The binder covers a patch of a UPF0033 domain-containing protein from Pseudomonadota made of an exposed strand, the helix beside it, parts of neighboring strands and loops, and the start of the chain. Hydrophobic side chains lie among aspartates and lysines on this surface. The structures here are computational models, and every binding outcome is predicted from them rather than measured.

Target sequence: MSLDSIPCDLFVDISGTDCAVPFSKLNDAIKVLQPGQTLMAVSKKQALQNDIPAFCRQRQLQMVEQGEIDGQFYFLLKLQSE

The binder is a nanobody, starting from this sequence: EVQLVESGGGLVQPGRSLTLSCAASGFTISLSYVGWYRQAPGKQRELVAAIRYRRTKYADSVKGRFTISRDNAKNSIYLQMNSLRPEDTALYYCAISRIYYTSDFRAIPDPYWGQGTQVTVSS

Predicted structure:
């Protein structure tokens, strides 16, 4: 299975060496995300597996799916209705 | 800080080849959108070739003549241009983005651009 097999409308690479880069890029991607569209965030960093769920709760984002494919950690996100 | 440095442009005769390079620093390109765009005088910037993860797209006008590639170990992007024509004359830019739309290779909401390298195809 590859990342290409998971449908999404918008993709963001949140791998970075700076602690602030992942959330900054997530916020940037959310600004262009339309209602009903899905966002795939991908990182090489395992530590984000705990941080992204917390970020979603703070931003009214639904985490539809998360996992790991080919050493990449992915998070499939969607704007919550309302 | 993200920096993109293009090289490899020049003046060449029609039918010849050039290889453009784009070296990225401050940004790991392995999961990103990477692309080459060009702009001729008085025209809008247009997509030439792009890679998203493992998928590629080419403008119809260059298909079969140009090849985009990415070397993740060197954090670099290349454009091999064969069978060059006078209408390929333009300023060529590399672009990268952490954010891209999966359905449209042209739309990148937050790109980083290089300064460009000139390609001139003339007798």
């Amino acid at each position: 299975m590859s990342l290409d097999s998971i449908p999404c409308d918008l993709f963001v690479d949140i791998s970075g060496t700076d602690c602030a880069v992942p959330f900054s890029k997530l916020n940037d991607a959310i600004k262009v995300l339309q209602p009903g569209q899905t966002l795939m965030a991908v990182s090489k960093k395992q530590a984000l597996q705990n941080d992204i769920p917390a970020f979603c709760r703070q931003r009214q984002l639904q985490m539809v799916e998360q996992g790991e494919i080919d050493g990449q950690f992915y998070f499939l996100l969607k704007l919550q209705s309302e | 800080e993200v920096q993109l440095v293009e090289s490899g442009g020049g003046l060449v005769q029609p039918g010849r080849s050039l290889t453009l390079s784009c070296a990225a620093s401050g940004f790991t390109i392995s999961l990103s959108y990477v692309g080459w765009y060009r702009q001729a005088p008085g025209k809008q910037r247009e997509l030439v070739a792009a890679i998203r993860y493992r998928r590629t797209k080419y403008a119809d006008s260059v298909k079969g003549r140009f090849t985009i590639s990415r070397d993740n170990a060197k954090n670099s992007i290349y454009l091999q241009m064969n069978s060059l024509r006078p209408e390929d004359t333009a300023l060529y830019y590399c672009a990268i983005s952490r954010i891209y739309y999966t359905s449209d290779f042209r739309a990148i909401p937050d790109p980083y651009w290089g300064q460009g390298t000139q390609v001139t195809v003339s007798s």

Numbering is sequential along each chain and follows no antibody scheme. The nanobody's CDR3 loop runs along the target strand, with Arg98, Tyr100 and Thr102 making backbone hydrogen bonds to target Asp13, Phe11 and Asp9. CDR1 lies over target Asp13, Val42 and Lys44, and CDR2 meets target Leu3 and Asp4.

Each variant is built on the baseline, the best design up to that point, and its outcome is computed relative to that design.

Swapping Leu31 to Asp in CDR1 is disfavored by the calculation. The leucine rests against target Asp13, Val42 and Gln72, whereas the variant cannot be placed reliably on the target. A plausible cause is repulsion between the new carboxylate and Asp13.

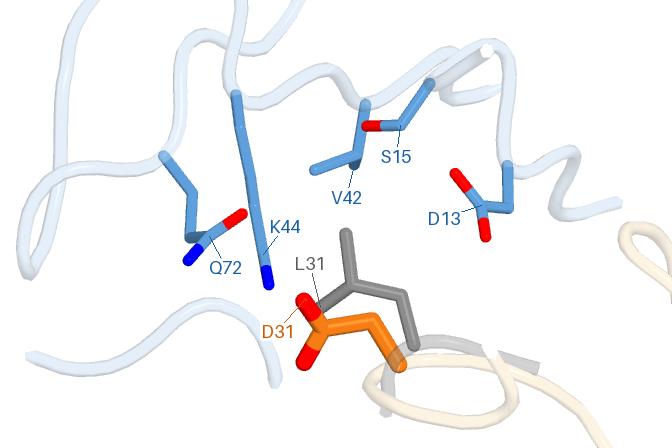
Leu31 to Asp, overlaid on the baseline pose, with the old side chain gray, the new one orange, and target residues including Asp13, Val42 and Gln72 blue. The close-ups each come from a single predicted structure, whose polar contacts are dashed; only those that persist from model to model count as bonds in the text.

Leu31 to Asn leaves the design about as likely to bind, by the model. Asparagine touches target Phe11, Asp13 and Val42 and hydrogen bonds to Gln72, while binder Ser30, Ser32 and Arg98 lose hydrogen bonds. The gains and losses may offset each other, and the baseline keeps leucine.

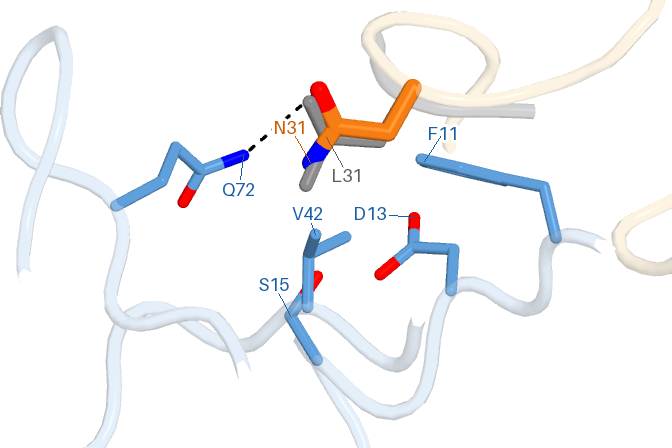
Leu31 to Asn, with target Phe11, Asp13, Val42 and Gln72.

In CDR3, Tyr101 to Ile is disfavored. Tyrosine spans target Leu10 on the strand and Val32 on the helix, but isoleucine reaches only Leu10. Although binder Thr102 also picks up Leu10, that apparently does not make up for the shorter reach.

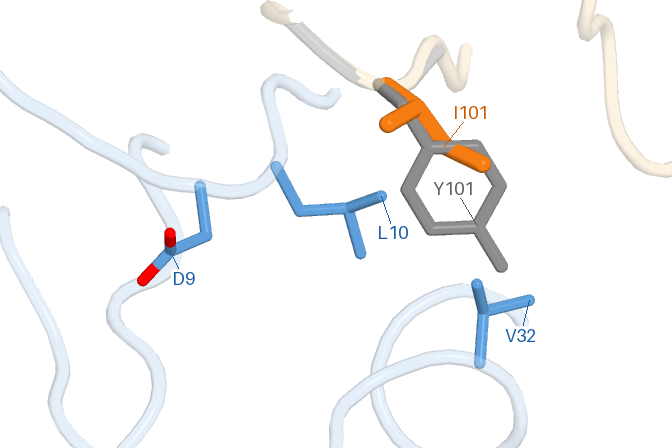
Tyr101 to Ile, with target Asp9, Leu10 and Val32.

Arg98 to Leu together with Tyr100 to Leu makes binding far less likely, by the model. Both original residues pair with the target strand, and the tyrosine also lies against target Phe11. The variant has no dependable bound arrangement, and the loss cannot be assigned to either swap alone.

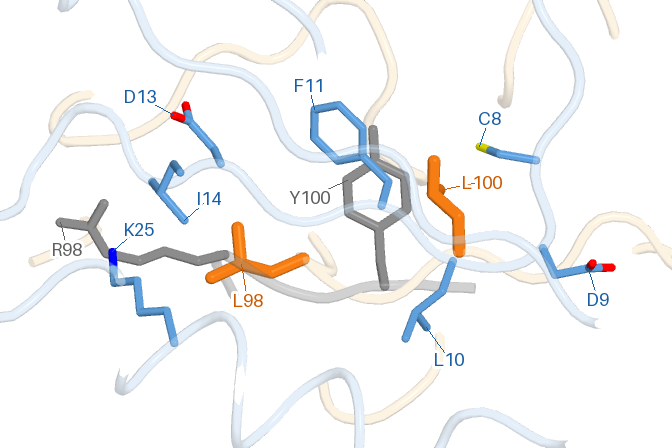
Arg98 to Leu and Tyr100 to Leu, with target Phe11, Asp13 and Lys25.

Ile99 to Leu combined with Tyr101 to Ser is disfavored by the calculation. Leu99 keeps target Leu10, Val12 and Ala29 but loses Asp28. Ser101 only grazes target Asp9 and Leu10, and neither it nor binder Pro109 holds on to Val32. Thinner coverage of the helix is a likely cause, to which both swaps could contribute.

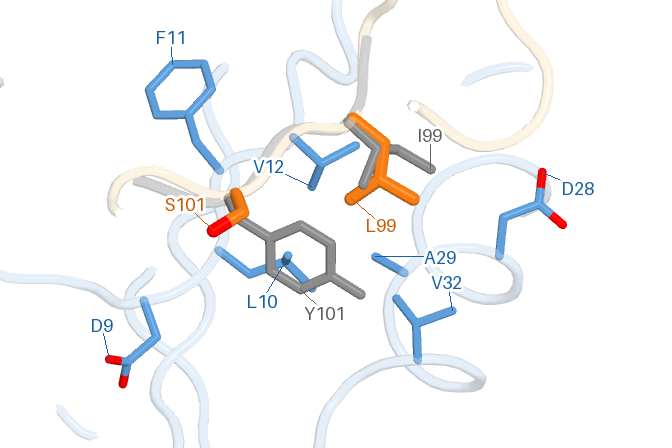
Ile99 to Leu and Tyr101 to Ser, with target Leu10, Val12, Asp28, Ala29 and Val32.

With Arg55 to Tyr in CDR2, the model finds binding less likely. Either side chain touches target Asp4; elsewhere, binder Leu31 gains target Phe11, and binder Arg98 loses a hydrogen bond to the Asp13 backbone. Removing a positive charge beside the acidic Asp4 may be part of the cost.

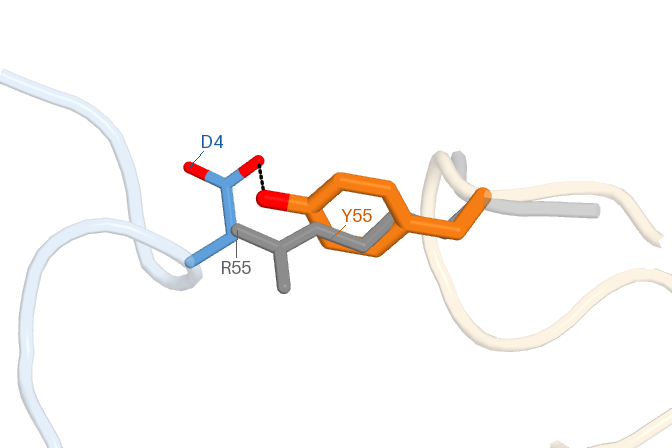
Arg55 to Tyr, with target Asp4.

Arg98 to Ser is neither favored nor disfavored. The arginine's side-chain hydrogen bonds to the backbone of target Asp13 and Ser15 disappear, but serine keeps the main-chain pairing with Asp13 and hydrogen bonds to target Lys25. The long side chain therefore seems dispensable, though it stays in the baseline.

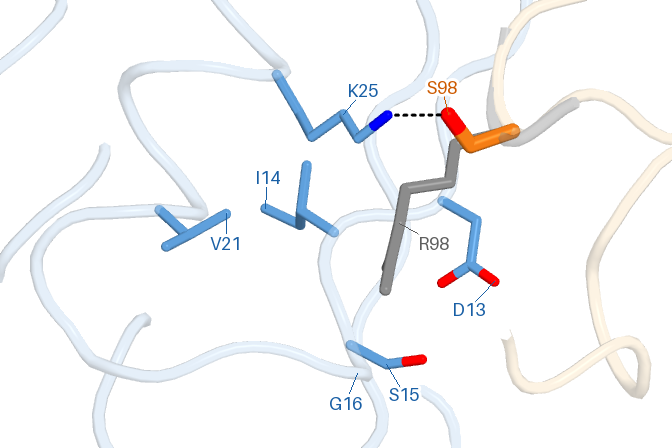
Arg98 to Ser, with target Asp13, Ser15 and Lys25.

When Arg98 to Ser is joined by Tyr101 to Ser, the variant is disfavored. Ser98 still pairs with target Asp13, but Ser101 gives up target Val32 and only brushes Asp9 and Leu10. Binder Asp110 also loses its salt bridge to target Lys25, along with its closeness to the like-charged Asp28. Since Ser98 alone is neutral, the comparison points to the missing ring at 101.

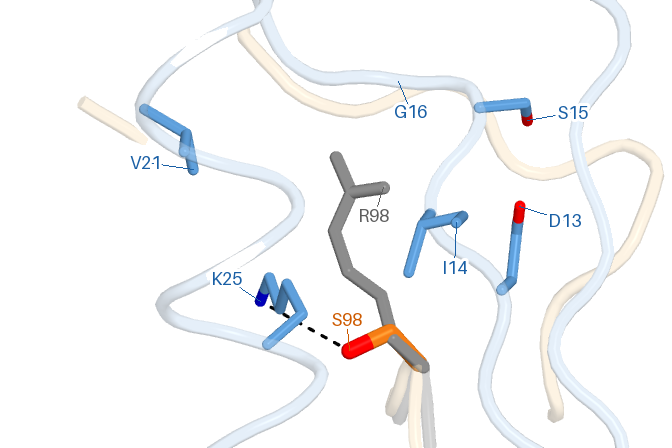
Arg98 to Ser in the double variant, with target Asp13, Ser15 and Lys25.

Tyr100 to Arg is strongly disfavored by the calculation. Tyrosine meets target Phe11 through both a backbone hydrogen bond and close packing, and with arginine the model finds no convincing complex. Arginine could make the same backbone bond, which suggests that the ring is what matters.

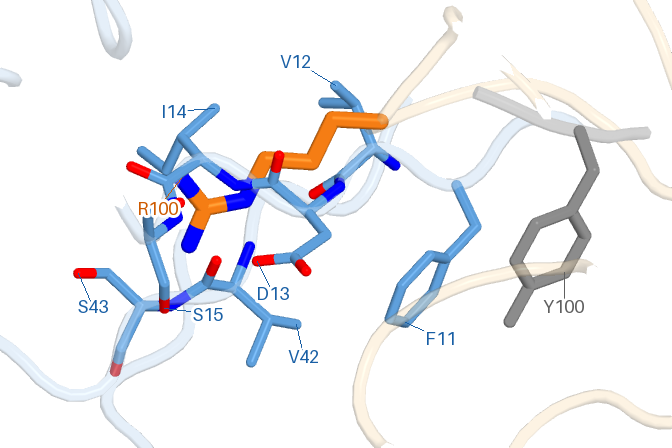
Tyr100 to Arg, overlaid on the baseline pose, with target Phe11, Asp13 and Val42.

A variant carrying Tyr53 to Phe and Tyr100 to Glu is much less likely to bind, by the model. In the baseline, Tyr53 covers target Leu3 and Asp4 while Tyr100 covers Phe11; the variant's contacts are too uncertain to read. Charge at 100 is the likelier culprit given the arginine result, but Phe53 is not tested alone.

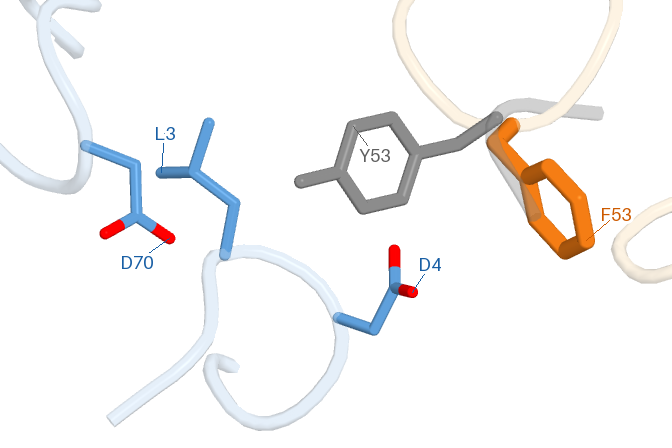
Tyr53 to Phe, with target Leu3, Asp4 and Asp70.

Tyr53 to Leu with Lys57 to Tyr is favored by the calculation. Leu53 retains target Leu3 and Asp4 and adds Phe11, plausibly extending the hydrophobic patch around binder Tyr100. Binder Arg55 gains a hydrogen bond to the Asp4 backbone, although Arg98 now sits near the like charge of target Lys25. Position 57 makes no lasting contact before or after, so the contacts point to Leu53 without isolating it. Both swaps enter the baseline.

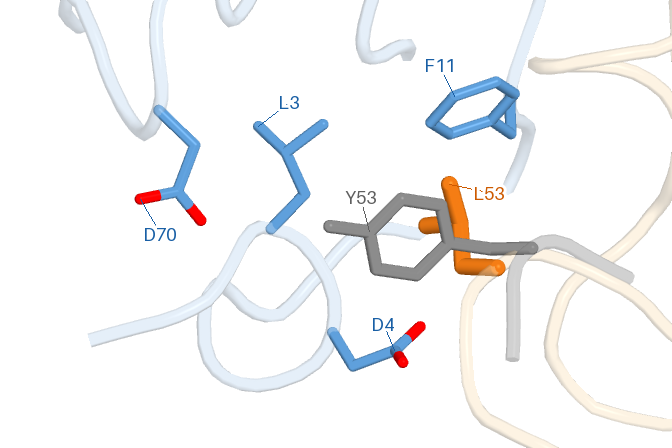
Tyr53 to Leu, with target Leu3, Asp4 and Phe11.

Against this baseline, Tyr101 to Leu lowers the modelled likelihood of binding. Here the tyrosine touches target Leu10 and Val32 and also hydrogen bonds to the Val32 backbone. Leucine, like isoleucine, keeps only Leu10, so hydrophobicity without reach appears insufficient.

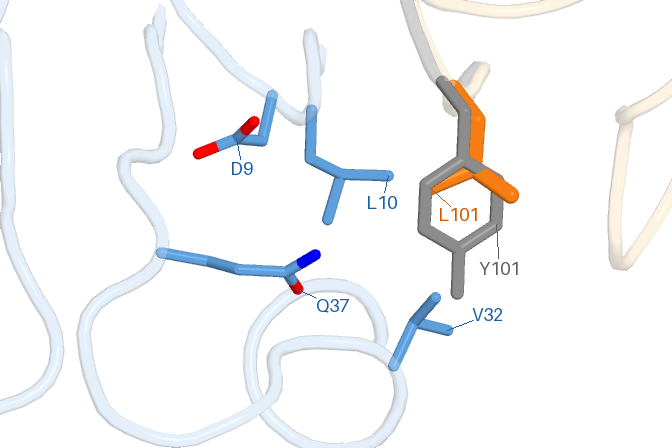
Tyr101 to Leu, with target Leu10, Val32 and Gln37.

Tyr100 to Asp is heavily disfavored by the calculation. A short carboxylate replaces the ring that lies against target Phe11, and no trustworthy placement remains. Opposite charges fare similarly here, which argues that the site needs a nonpolar or aromatic face.

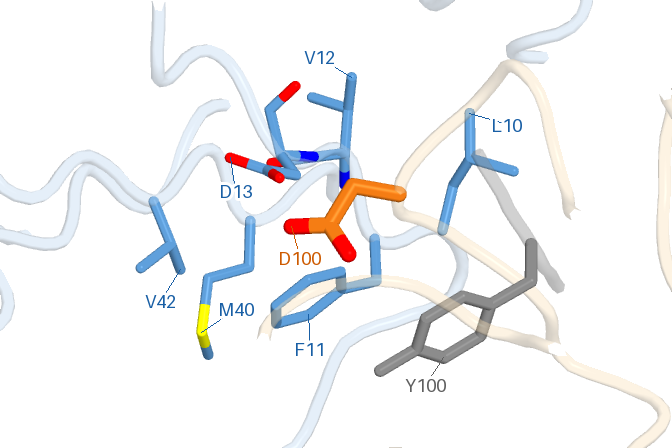
Tyr100 to Asp, overlaid on the baseline pose, with target Phe11, Met40 and Val42.

Leu31 to Trp plus Tyr100 to Asp is far less likely to bind, by the model. The baseline contacts of Leu31 with target Asp13, Val42 and Gln72, and of Tyr100 with Phe11, have no reliable counterpart in this variant. Asp100 alone produces a large loss, so little can be learned about tryptophan except that it offers no rescue.

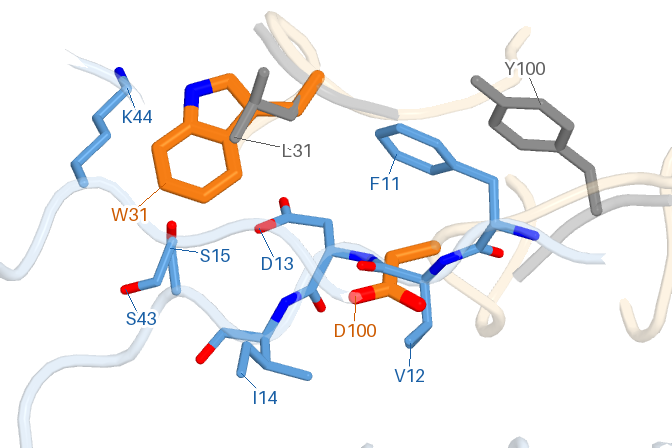
Leu31 to Trp and Tyr100 to Asp, overlaid on the baseline pose, with target Phe11, Asp13 and Lys44.

Tyr101 to Trp makes binding more likely, by the model. Tryptophan gives up the hydrogen bond to the backbone of target Val32, but stays against Leu10 and Val32 and extends to Asp9 and Gln37. Broad coverage between strand and helix seems to be worth more than the hydroxyl's bond, consistent with the losses from smaller side chains. Trp101 is carried forward.

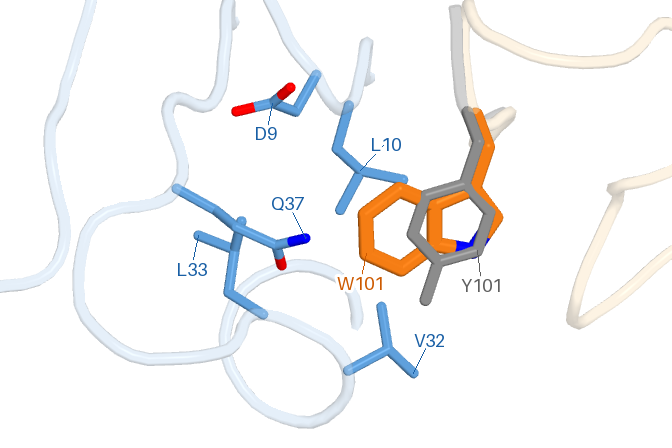
Tyr101 to Trp, with target Asp9, Leu10, Val32 and Gln37.

The pair Leu31 to Thr and Leu53 to Asn is disfavored. Thr31 hydrogen bonds to target Asp13 but leaves Val42 and Gln72, while Asn53 hydrogen bonds to target Asp4 but leaves Leu3 and Phe11. Binder Ser32, Arg55 and Arg98 lose hydrogen bonds as well. The new polar contacts apparently fail to repay these losses, though each swap's share is unknown.

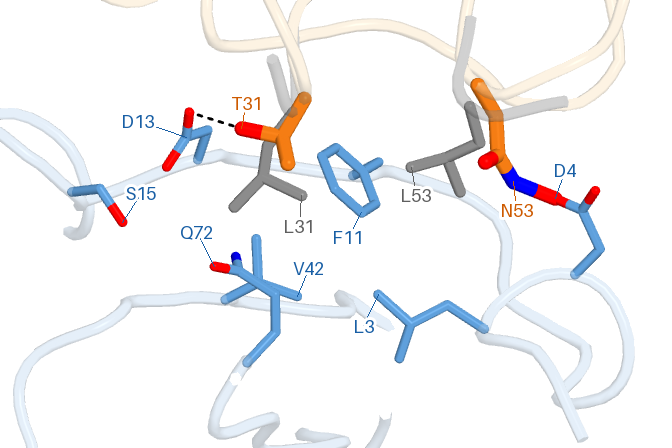
Leu31 to Thr and Leu53 to Asn, with target Leu3, Asp4, Phe11, Asp13 and Val42.

Ser30 to Asp with Pro109 to Ile is favored by the calculation. In the baseline, Ser30 only skims target Lys44, and Pro109 is at the fringe of target Val32. Asp30 forms a salt bridge with that lysine, and Ile109 settles against the valine. Elsewhere, binder Leu31 adds target Ser43, binder Arg55 gains a salt bridge to Asp4, and the charge of binder Arg98 is no longer close to that of target Lys25. Each swap suits its partner chemically and either may drive the gain; both join the baseline.

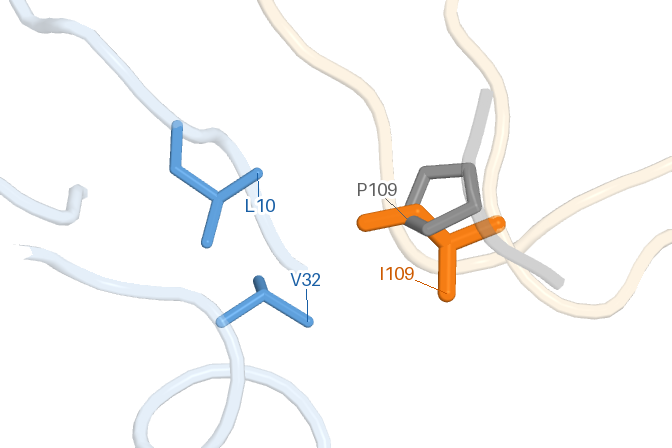
Pro109 to Ile, with target Leu10 and Val32.

Combining Leu31 to His and Arg98 to Val leaves the design much less likely to bind, by the model. Both original residues touch target Asp13, from different loops, and the variant finds no well-defined position. Each site tolerates a different swap singly, and the contacts do not explain which change is responsible here.

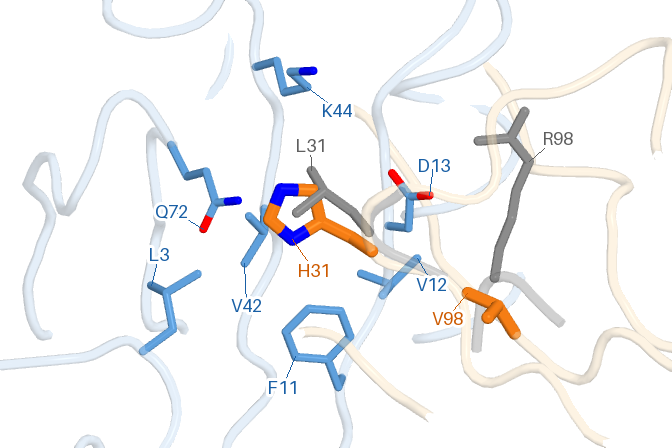
Leu31 to His and Arg98 to Val, overlaid on the baseline pose, with target Phe11, Asp13, Val42 and Gln72.

Arg54 to Asn with Arg55 to His is strongly disfavored. Arg54 touches target Ser2 and hydrogen bonds through its backbone to Asp4, while Arg55 engages both the backbone and the carboxylate of Asp4. The variant cannot be placed with any certainty. Loss of positive charge beside this acidic site is a reasonable explanation, in line with the earlier Arg55 to Tyr result.

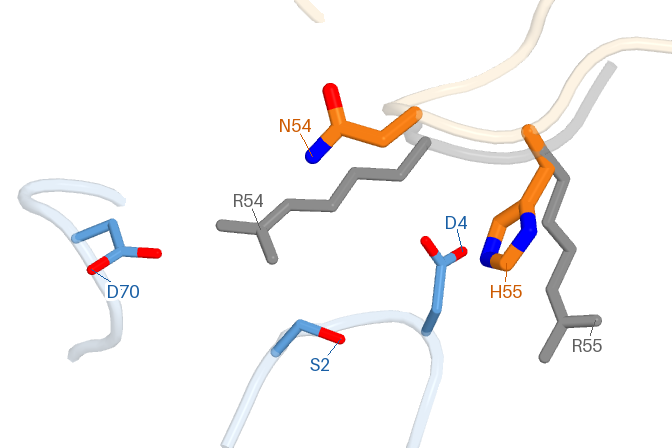
Arg54 to Asn and Arg55 to His, overlaid on the baseline pose, with target Ser2, Asp4 and Asp70.

The best design overall carries Ser30 to Asp, Tyr53 to Leu, Lys57 to Tyr, Tyr101 to Trp and Pro109 to Ile. By the model it is far more likely to bind than the start, and its interface is predicted with confidence.

Final sequence: EVQLVESGGGLVQPGRSLTLSCAASGFTIDLSYVGWYRQAPGKQRELVAAIRLRRTYYADSVKGRFTISRDNAKNSIYLQMNSLRPEDTALYYCAISRIYWTSDFRAIIDPYWGQGTQVTVSS

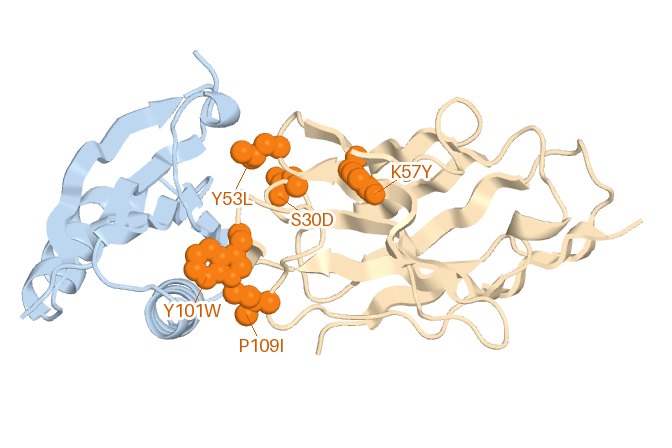
The final complex, with the target pale blue, the binder pale orange and the side chains that differ from the start as orange spheres.

The predictions favor a binder that pairs its CDR3 backbone with target Asp9, Phe11 and Asp13 and covers the hydrophobic surface on both sides of that strand. On one side, binder Tyr100 lies against Phe11, joined by Leu53. On the other, binder Ile99 meets target Leu10, Val12 and Ala29, and position 101 does best with a large aromatic that reaches from Leu10 to Val32, tryptophan ahead of tyrosine. Binder Ile109 adds cover at Val32.

Around that core, the favored design matches charges, with Asp30 facing target Lys44 and Arg54 and Arg55 beside target Asp4. Support for Asp30, Ile109, Leu53 and Tyr57 comes only from paired swaps. There is some latitude at binder position 31, which accepts asparagine in place of leucine, and at 98, which accepts serine with its backbone pairing intact.

The calculations argue against a charged residue at binder position 100, a smaller nonaromatic one at 101, an aspartate at 31 beside target Asp13, and removal of the positive charge facing target Asp4. They also disfavor trading the hydrophobic contacts of binder positions 31 and 53 together for hydrogen bonds from short polar side chains.